Side-chain substitutions in a minibinder against an MmcQ/YjbR family protein

The starting design is a 63-residue minibinder, and its target is an MmcQ/YjbR family DNA-binding protein from Planctomycetales.

Target: MARDEIIESKPMLAIRKIALRYPEVDEGSSCVNRAFKARGKSFLFLGGKPDVYTVRLKLADSLPEAESLAQQHPDNYSVGSHGWTLITLPHSKAAPAGLLERWIAESFRLLAPAALVASAPAAEQGSASPKAARKPVRKK

Starting design: QNPEYQKVLKKFAKYYLKDRNKDGDELIVFKQMLFDDMKEELKKRGFTFTKKDFEEFLKRVNQ

The binder sits mainly on its second helix. Its V29 and M33 lie against the target's F45 and R56, while its D25 and D36 form salt bridges with the target's K58 and R56. From the first helix, F12 and Y15 cover the target's C31 and V32. All structures and binding outcomes here are computed, and none has been measured.

Each design is made from the best one so far, called the parent, and compared with it. Substituted residues belong to the binder, and the residues they touch belong to the target.

1. What does D23->K + E40->M do? D23 forms a salt bridge with the target's K41, and E40 rests against K49. The pair is predicted to be harmless, and the parent stays. K23 loses the bridge, M40 still meets K49, and binder E26 gains a hydrogen bond to the S42 backbone, which may compensate.

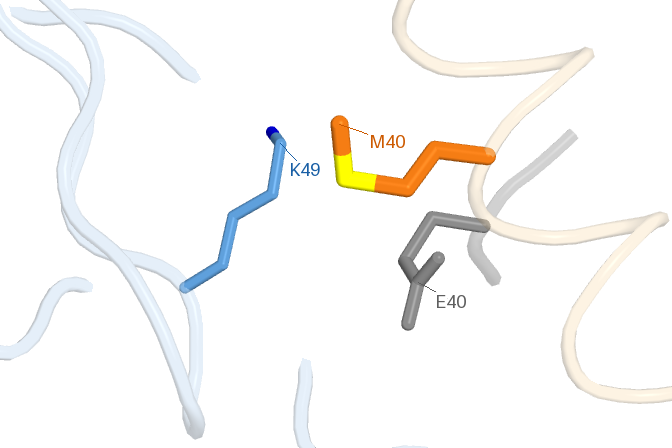
E40->M beside target K49, with the old side chain gray, the new one orange and target residues blue, as in all the close-ups. Here and below, any dashes link polar atoms that lie close in one sampled model; a bond that most other predictions lack is treated as absent in the text.

2. How does M33->G + K44->E fare? M33 lies against the target's N33, F45 and R56, while K44 has no stable partner. Predicted binding is weaker, and no reliable placement emerges. Glycine probably leaves a hollow where methionine sat and loosens the helix, though the substitutions are not tested separately.

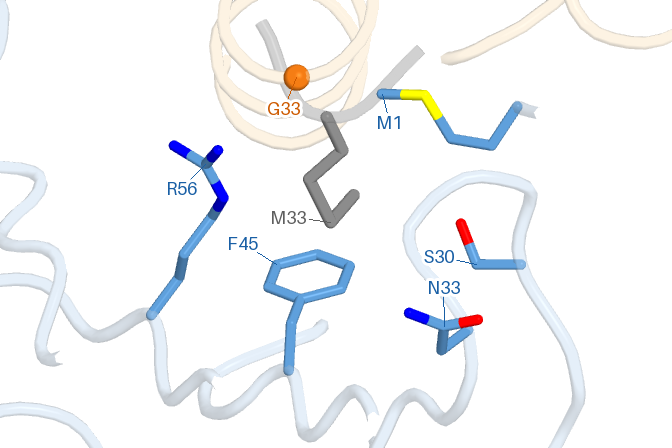
M33->G with target S30, N33, F45 and R56.

3. What follows from D37->F? D37 touches the target's C31 and V32 and hydrogen-bonds to N33. Predicted binding is about the same. The ring keeps only the V32 contact, so the hydrogen bond appears dispensable. The substitution is not kept.

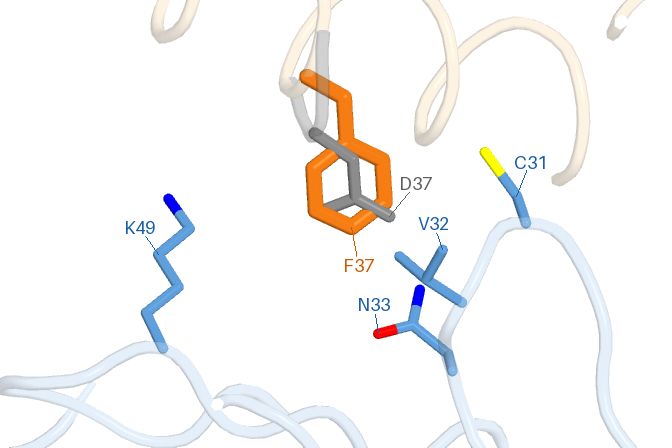
D37->F with target C31, V32, N33 and K49.

4. What about Y15->M + V29->W? Y15 covers the target's C31 and V32, and V29 sits against F45, R56 and W84. This design is predicted to bind worse, and its position is uncertain. Tryptophan may be too large for the site, or the tyrosine ring may be missed.

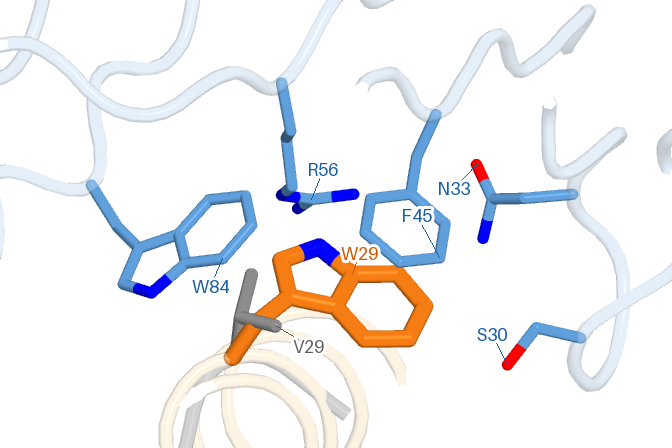
V29->W with target F45, R56 and W84.

5. Does K11->E + D37->S change anything? K11 has no lasting contact, while D37 meets the target's C31, V32 and N33. The calculation shows no real preference, so the parent stands. E11 only grazes M1, and S37 grazes C31. Position 37 seems to tolerate a small side chain as well as a ring.

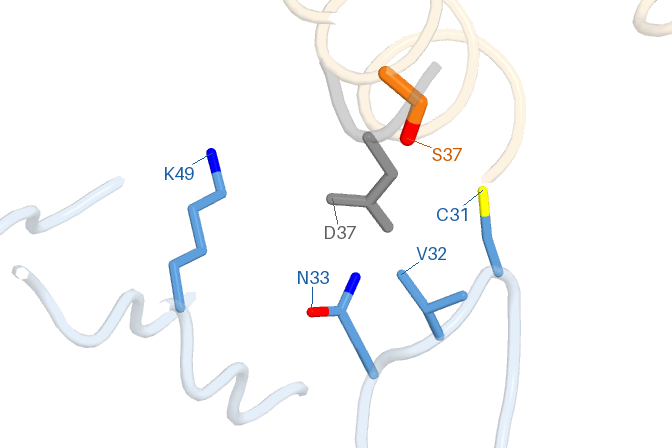
D37->S with target C31, V32, N33 and K49.

6. What is the effect of E26->K + E41->Q? E26 hydrogen-bonds to the target's S42, and binder E41 has no regular partner. The pair is predicted to impair binding and yields no dependable pose. Lysine cannot accept a hydrogen bond and would bring positive charge near the target's K37, making it the likelier cause.

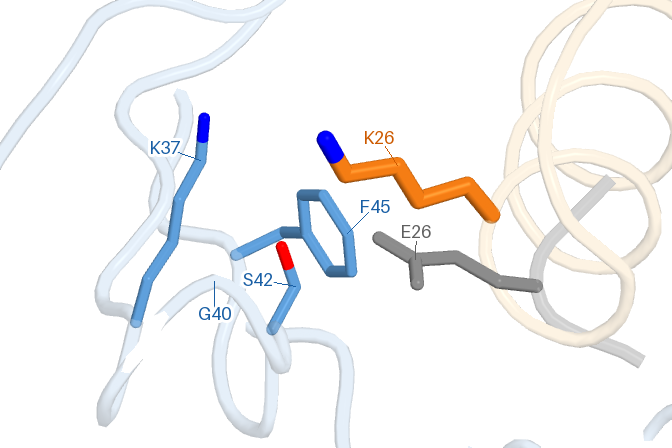
E26->K with target K37, G40, S42 and F45.

7. Where does V29->D + D37->T lead? V29 contacts the target's F45, R56 and W84, and D37 contacts C31, V32 and N33. Predicted binding is far weaker, with no convincing placement. Since position 37 has tolerated other residues, the likelier cost is burying a charged aspartate against aromatic rings.

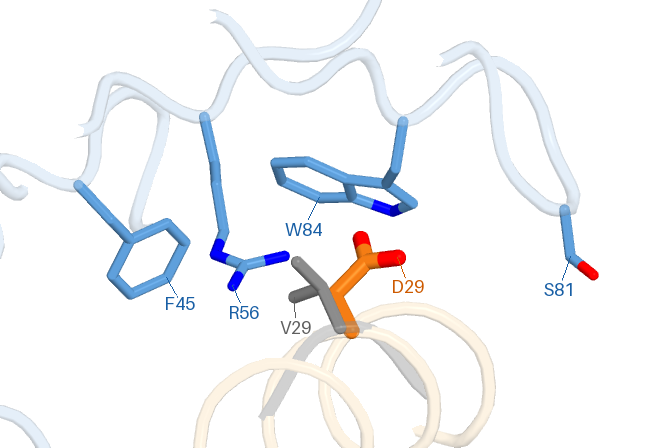
V29->D, laid onto the parent's pose, with target F45, R56, S81 and W84.

8. How does F12->W + E41->K compare? F12 leans on the target's C31 and V32, while E41 holds no steady contact. The change is predicted to be harmless, but is not adopted. Neither new residue engages the target consistently, and binder D37 loses its bond to N33. The F12 contacts seem to be optional.

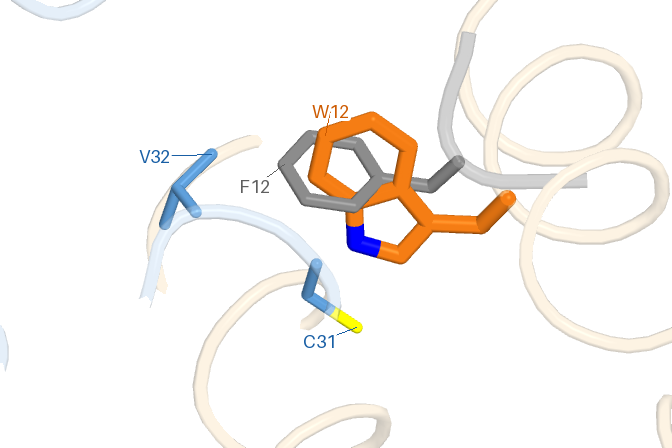
F12->W with target C31 and V32.

9. What happens with Y15->N + D36->Y? Y15 lies on the target's C31 and V32, and D36 pairs with R56. The design is disfavored by the calculation and cannot be placed with confidence. It gives up both a nonpolar contact and a salt bridge, and either loss could be responsible.

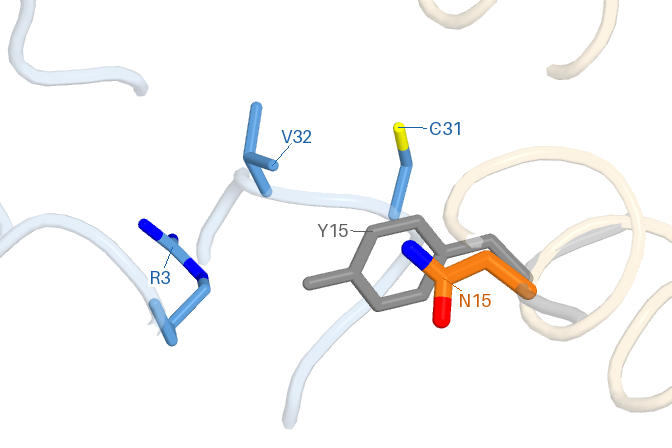
Y15->N, laid onto the parent's pose, with target R3, C31 and V32.

10. What does I28->Q + K44->E bring? I28 touches the target's H82, and K44 has no fixed partner. Predicted binding hardly moves, and the parent remains. Neither replacement makes a steady contact, so the H82 contact looks expendable. Tolerance of K44->E here also points to M33->G as the problem in design 2.

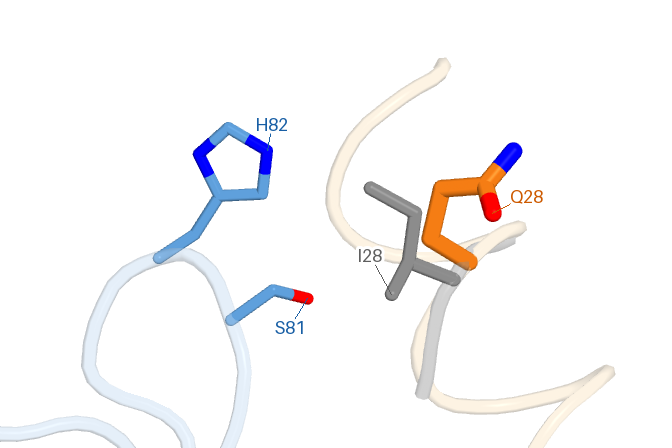
I28->Q with target S81 and H82.

11. How does V29->Y + F30->S turn out? V29 sits on the target's F45, R56 and W84, while F30 brushes S30 and C31. The pair is predicted to be harmful, leaving the pose unresolved. As with tryptophan, a large ring at 29 may crowd the interface, although losing F30 could contribute.

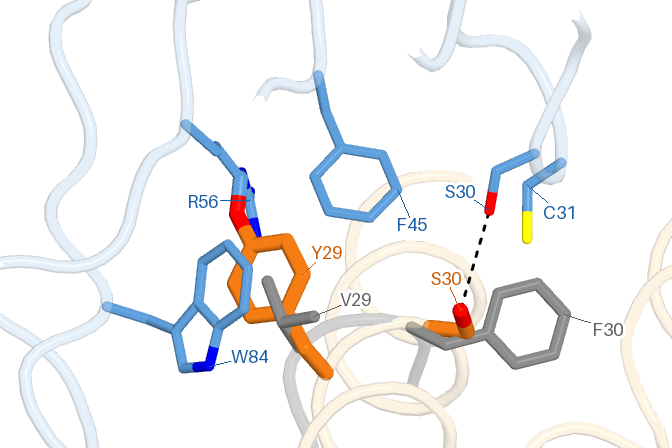
V29->Y + F30->S with target S30, C31, F45, R56 and W84.

12. And F30->Y on its own? F30 makes only glancing contact with the target's S30 and C31. This design is predicted to bind about as well as the parent and is not kept. Tyrosine settles more fully against both residues, but the extra contact evidently adds little.

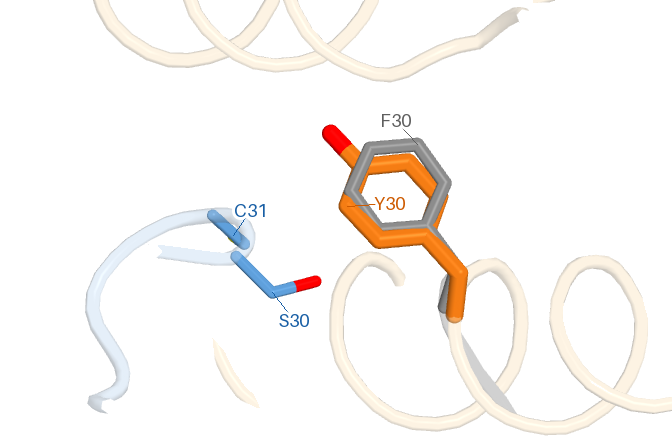
F30->Y with target S30 and C31.

13. What comes of D36->P + D37->M? D36 bridges to the target's R56, and D37 meets C31, V32 and N33. The design is predicted to bind worse and finds no trustworthy pose. Proline is the likelier cause, since it removes the charge pair and breaks the helix's backbone hydrogen bonding.

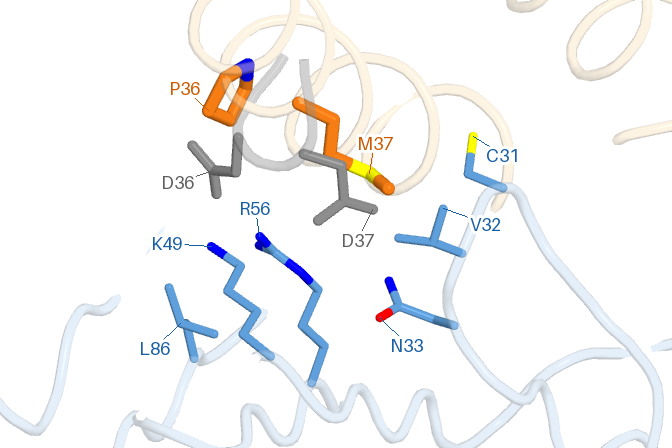
D36->P + D37->M with target C31, V32, N33, K49 and R56.

14. What does Q32->E + L34->M do? Q32 just reaches the target's R56, and L34 rests on C31. The pair is predicted to improve binding, and this design becomes the parent. E32 hydrogen-bonds to both the side chain and backbone of S81, M34 keeps the C31 contact, and binder M33 now also meets S30. The new hydrogen bonds are a plausible reason, though neither substitution is tested alone.

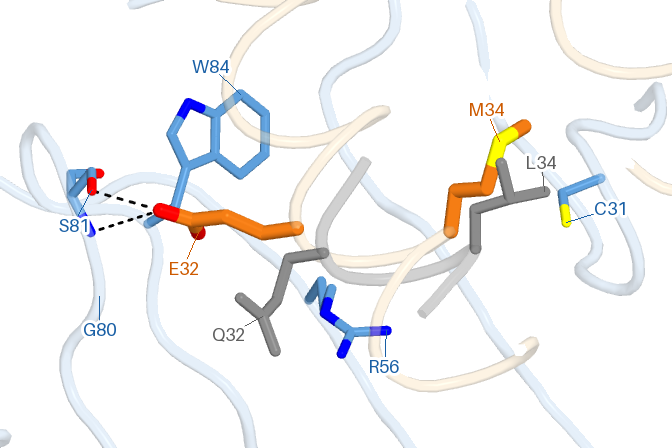
Q32->E + L34->M with target C31, R56, G80, S81 and W84.

15. What is the effect of L17->E + D19->E? L17 has no stable target contact, and D19 skims the target's S29, S30 and C31. Predicted binding is stronger, so both substitutions carry forward. The new residues touch the target much as the old ones did, and binder I28 loses H82, so contacts do not explain the gain.

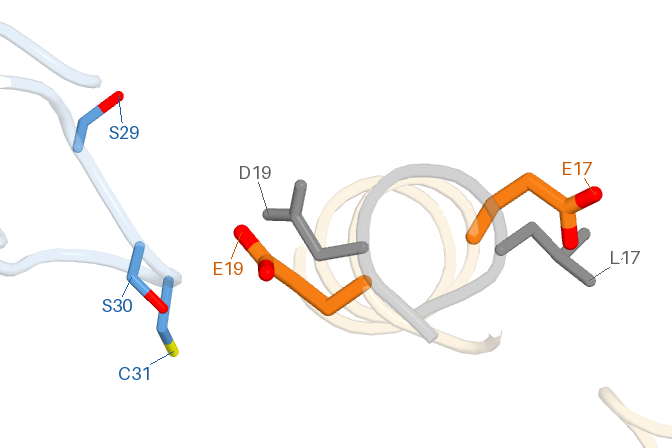
L17->E + D19->E with target S29, S30 and C31.

16. How does D25->N + E26->K fare? In this parent, D25 pairs with the target's K58 and hydrogen-bonds to H82 and W84, while E26 bonds to S42. Predicted binding is much weaker, and no reliable pose remains. Removing both acids and adding a lysine probably spoils the match to a surface bearing the target's K37, K41 and K58.

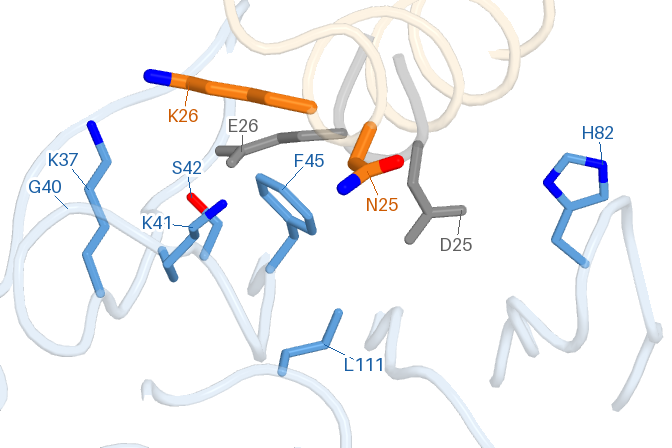
D25->N + E26->K, laid onto the parent's pose, with target K37, K41, S42, H82 and L111.

17. What about D25->Q + D37->R? D25 binds the target's K58, H82 and W84, and D37 now pairs with K49 as well as meeting C31, V32 and N33. The design is strongly disfavored by the calculation. Q25 hydrogen-bonds to K58 and touches H82 but forms no salt bridge, and R37 keeps only V32. Lost charge pairing at 25, or a positive charge near K49, may account for the drop.

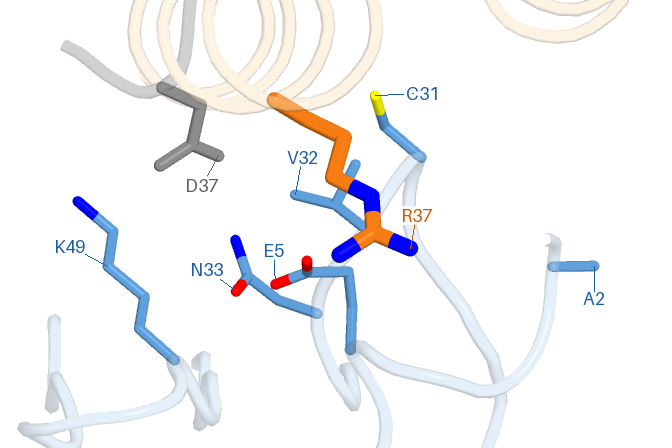
D37->R with target C31, V32, N33 and K49.

18. What follows from E19->A + E32->D? E19 lightly touches the target's S29, S30 and C31, and E32 hydrogen-bonds to S81. This design is predicted to bind far worse. A19 makes no steady contact, D32 only grazes R56 and S81, and binder F12 and M34 come away from C31. Aspartate keeps the charge but seems too short to bond to S81; the loss of E19 may also matter.

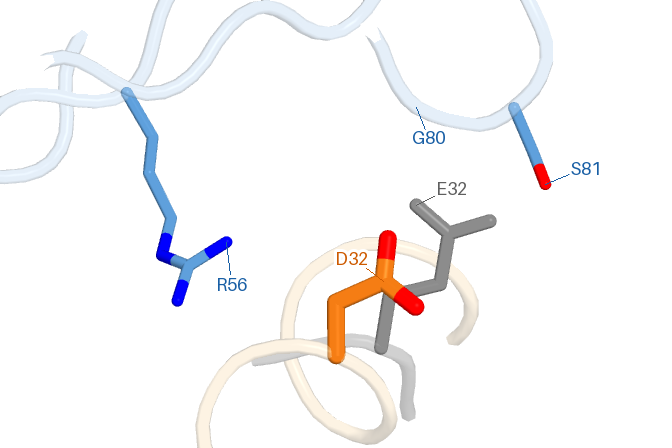
E32->D with target R56, G80 and S81.

19. What does V29->G do? V29 lies against the target's F45 and W84. Predicted binding is far stronger, and the substitution is kept. G29 only brushes F45, R56 and W84, but binder D25 now bonds to W84 through its backbone, replacing its earlier hydrogen bond, and presses against K58. Binder E19 gains a hydrogen bond to S30, while D37 loses its K49 bridge. Removing the side chain probably lets the helix sit closer, which fits the predicted losses in designs carrying tryptophan, tyrosine or aspartate here.

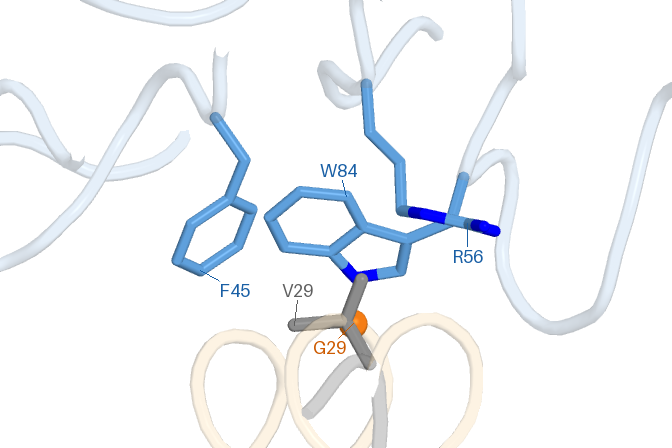
V29->G with target F45, R56 and W84.

Design 19 is the best overall. It carries L17->E + D19->E + V29->G + Q32->E + L34->M and is predicted to bind far better than the start, with a confidently modelled interface.

Final design: QNPEYQKVLKKFAKYYEKERNKDGDELIGFKEMMFDDMKEELKKRGFTFTKKDFEEFLKRVNQ

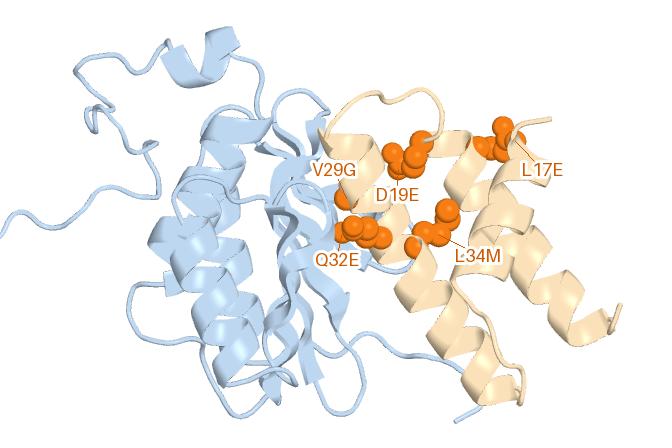
The final complex, with the target pale blue, the binder pale orange and side chains that differ from the start as orange spheres.

The predictions favor a helix with glycine at 29, facing the target's F45 and W84, and methionine at 33 lying across F45 and R56. Around this center they favor acids: D25 for the target's K58, E26 for S42, D36 for R56, and a glutamate at 32 long enough to reach S81. Binder Y15 and M34 cover the target's C31, and E19 reaches S30. Positions 12, 23, 28, 40 and 44 look more forgiving, and 37 accepts phenylalanine or serine in the starting design.

The calculations argue against bulk or charge at 29, glycine at 33, loss of the acid at 25 or 36, aspartate at 32, and positive charge at 26 or 37. These warnings come from paired substitutions, so they are less certain than the predicted gain from glycine at 29, which is tested alone.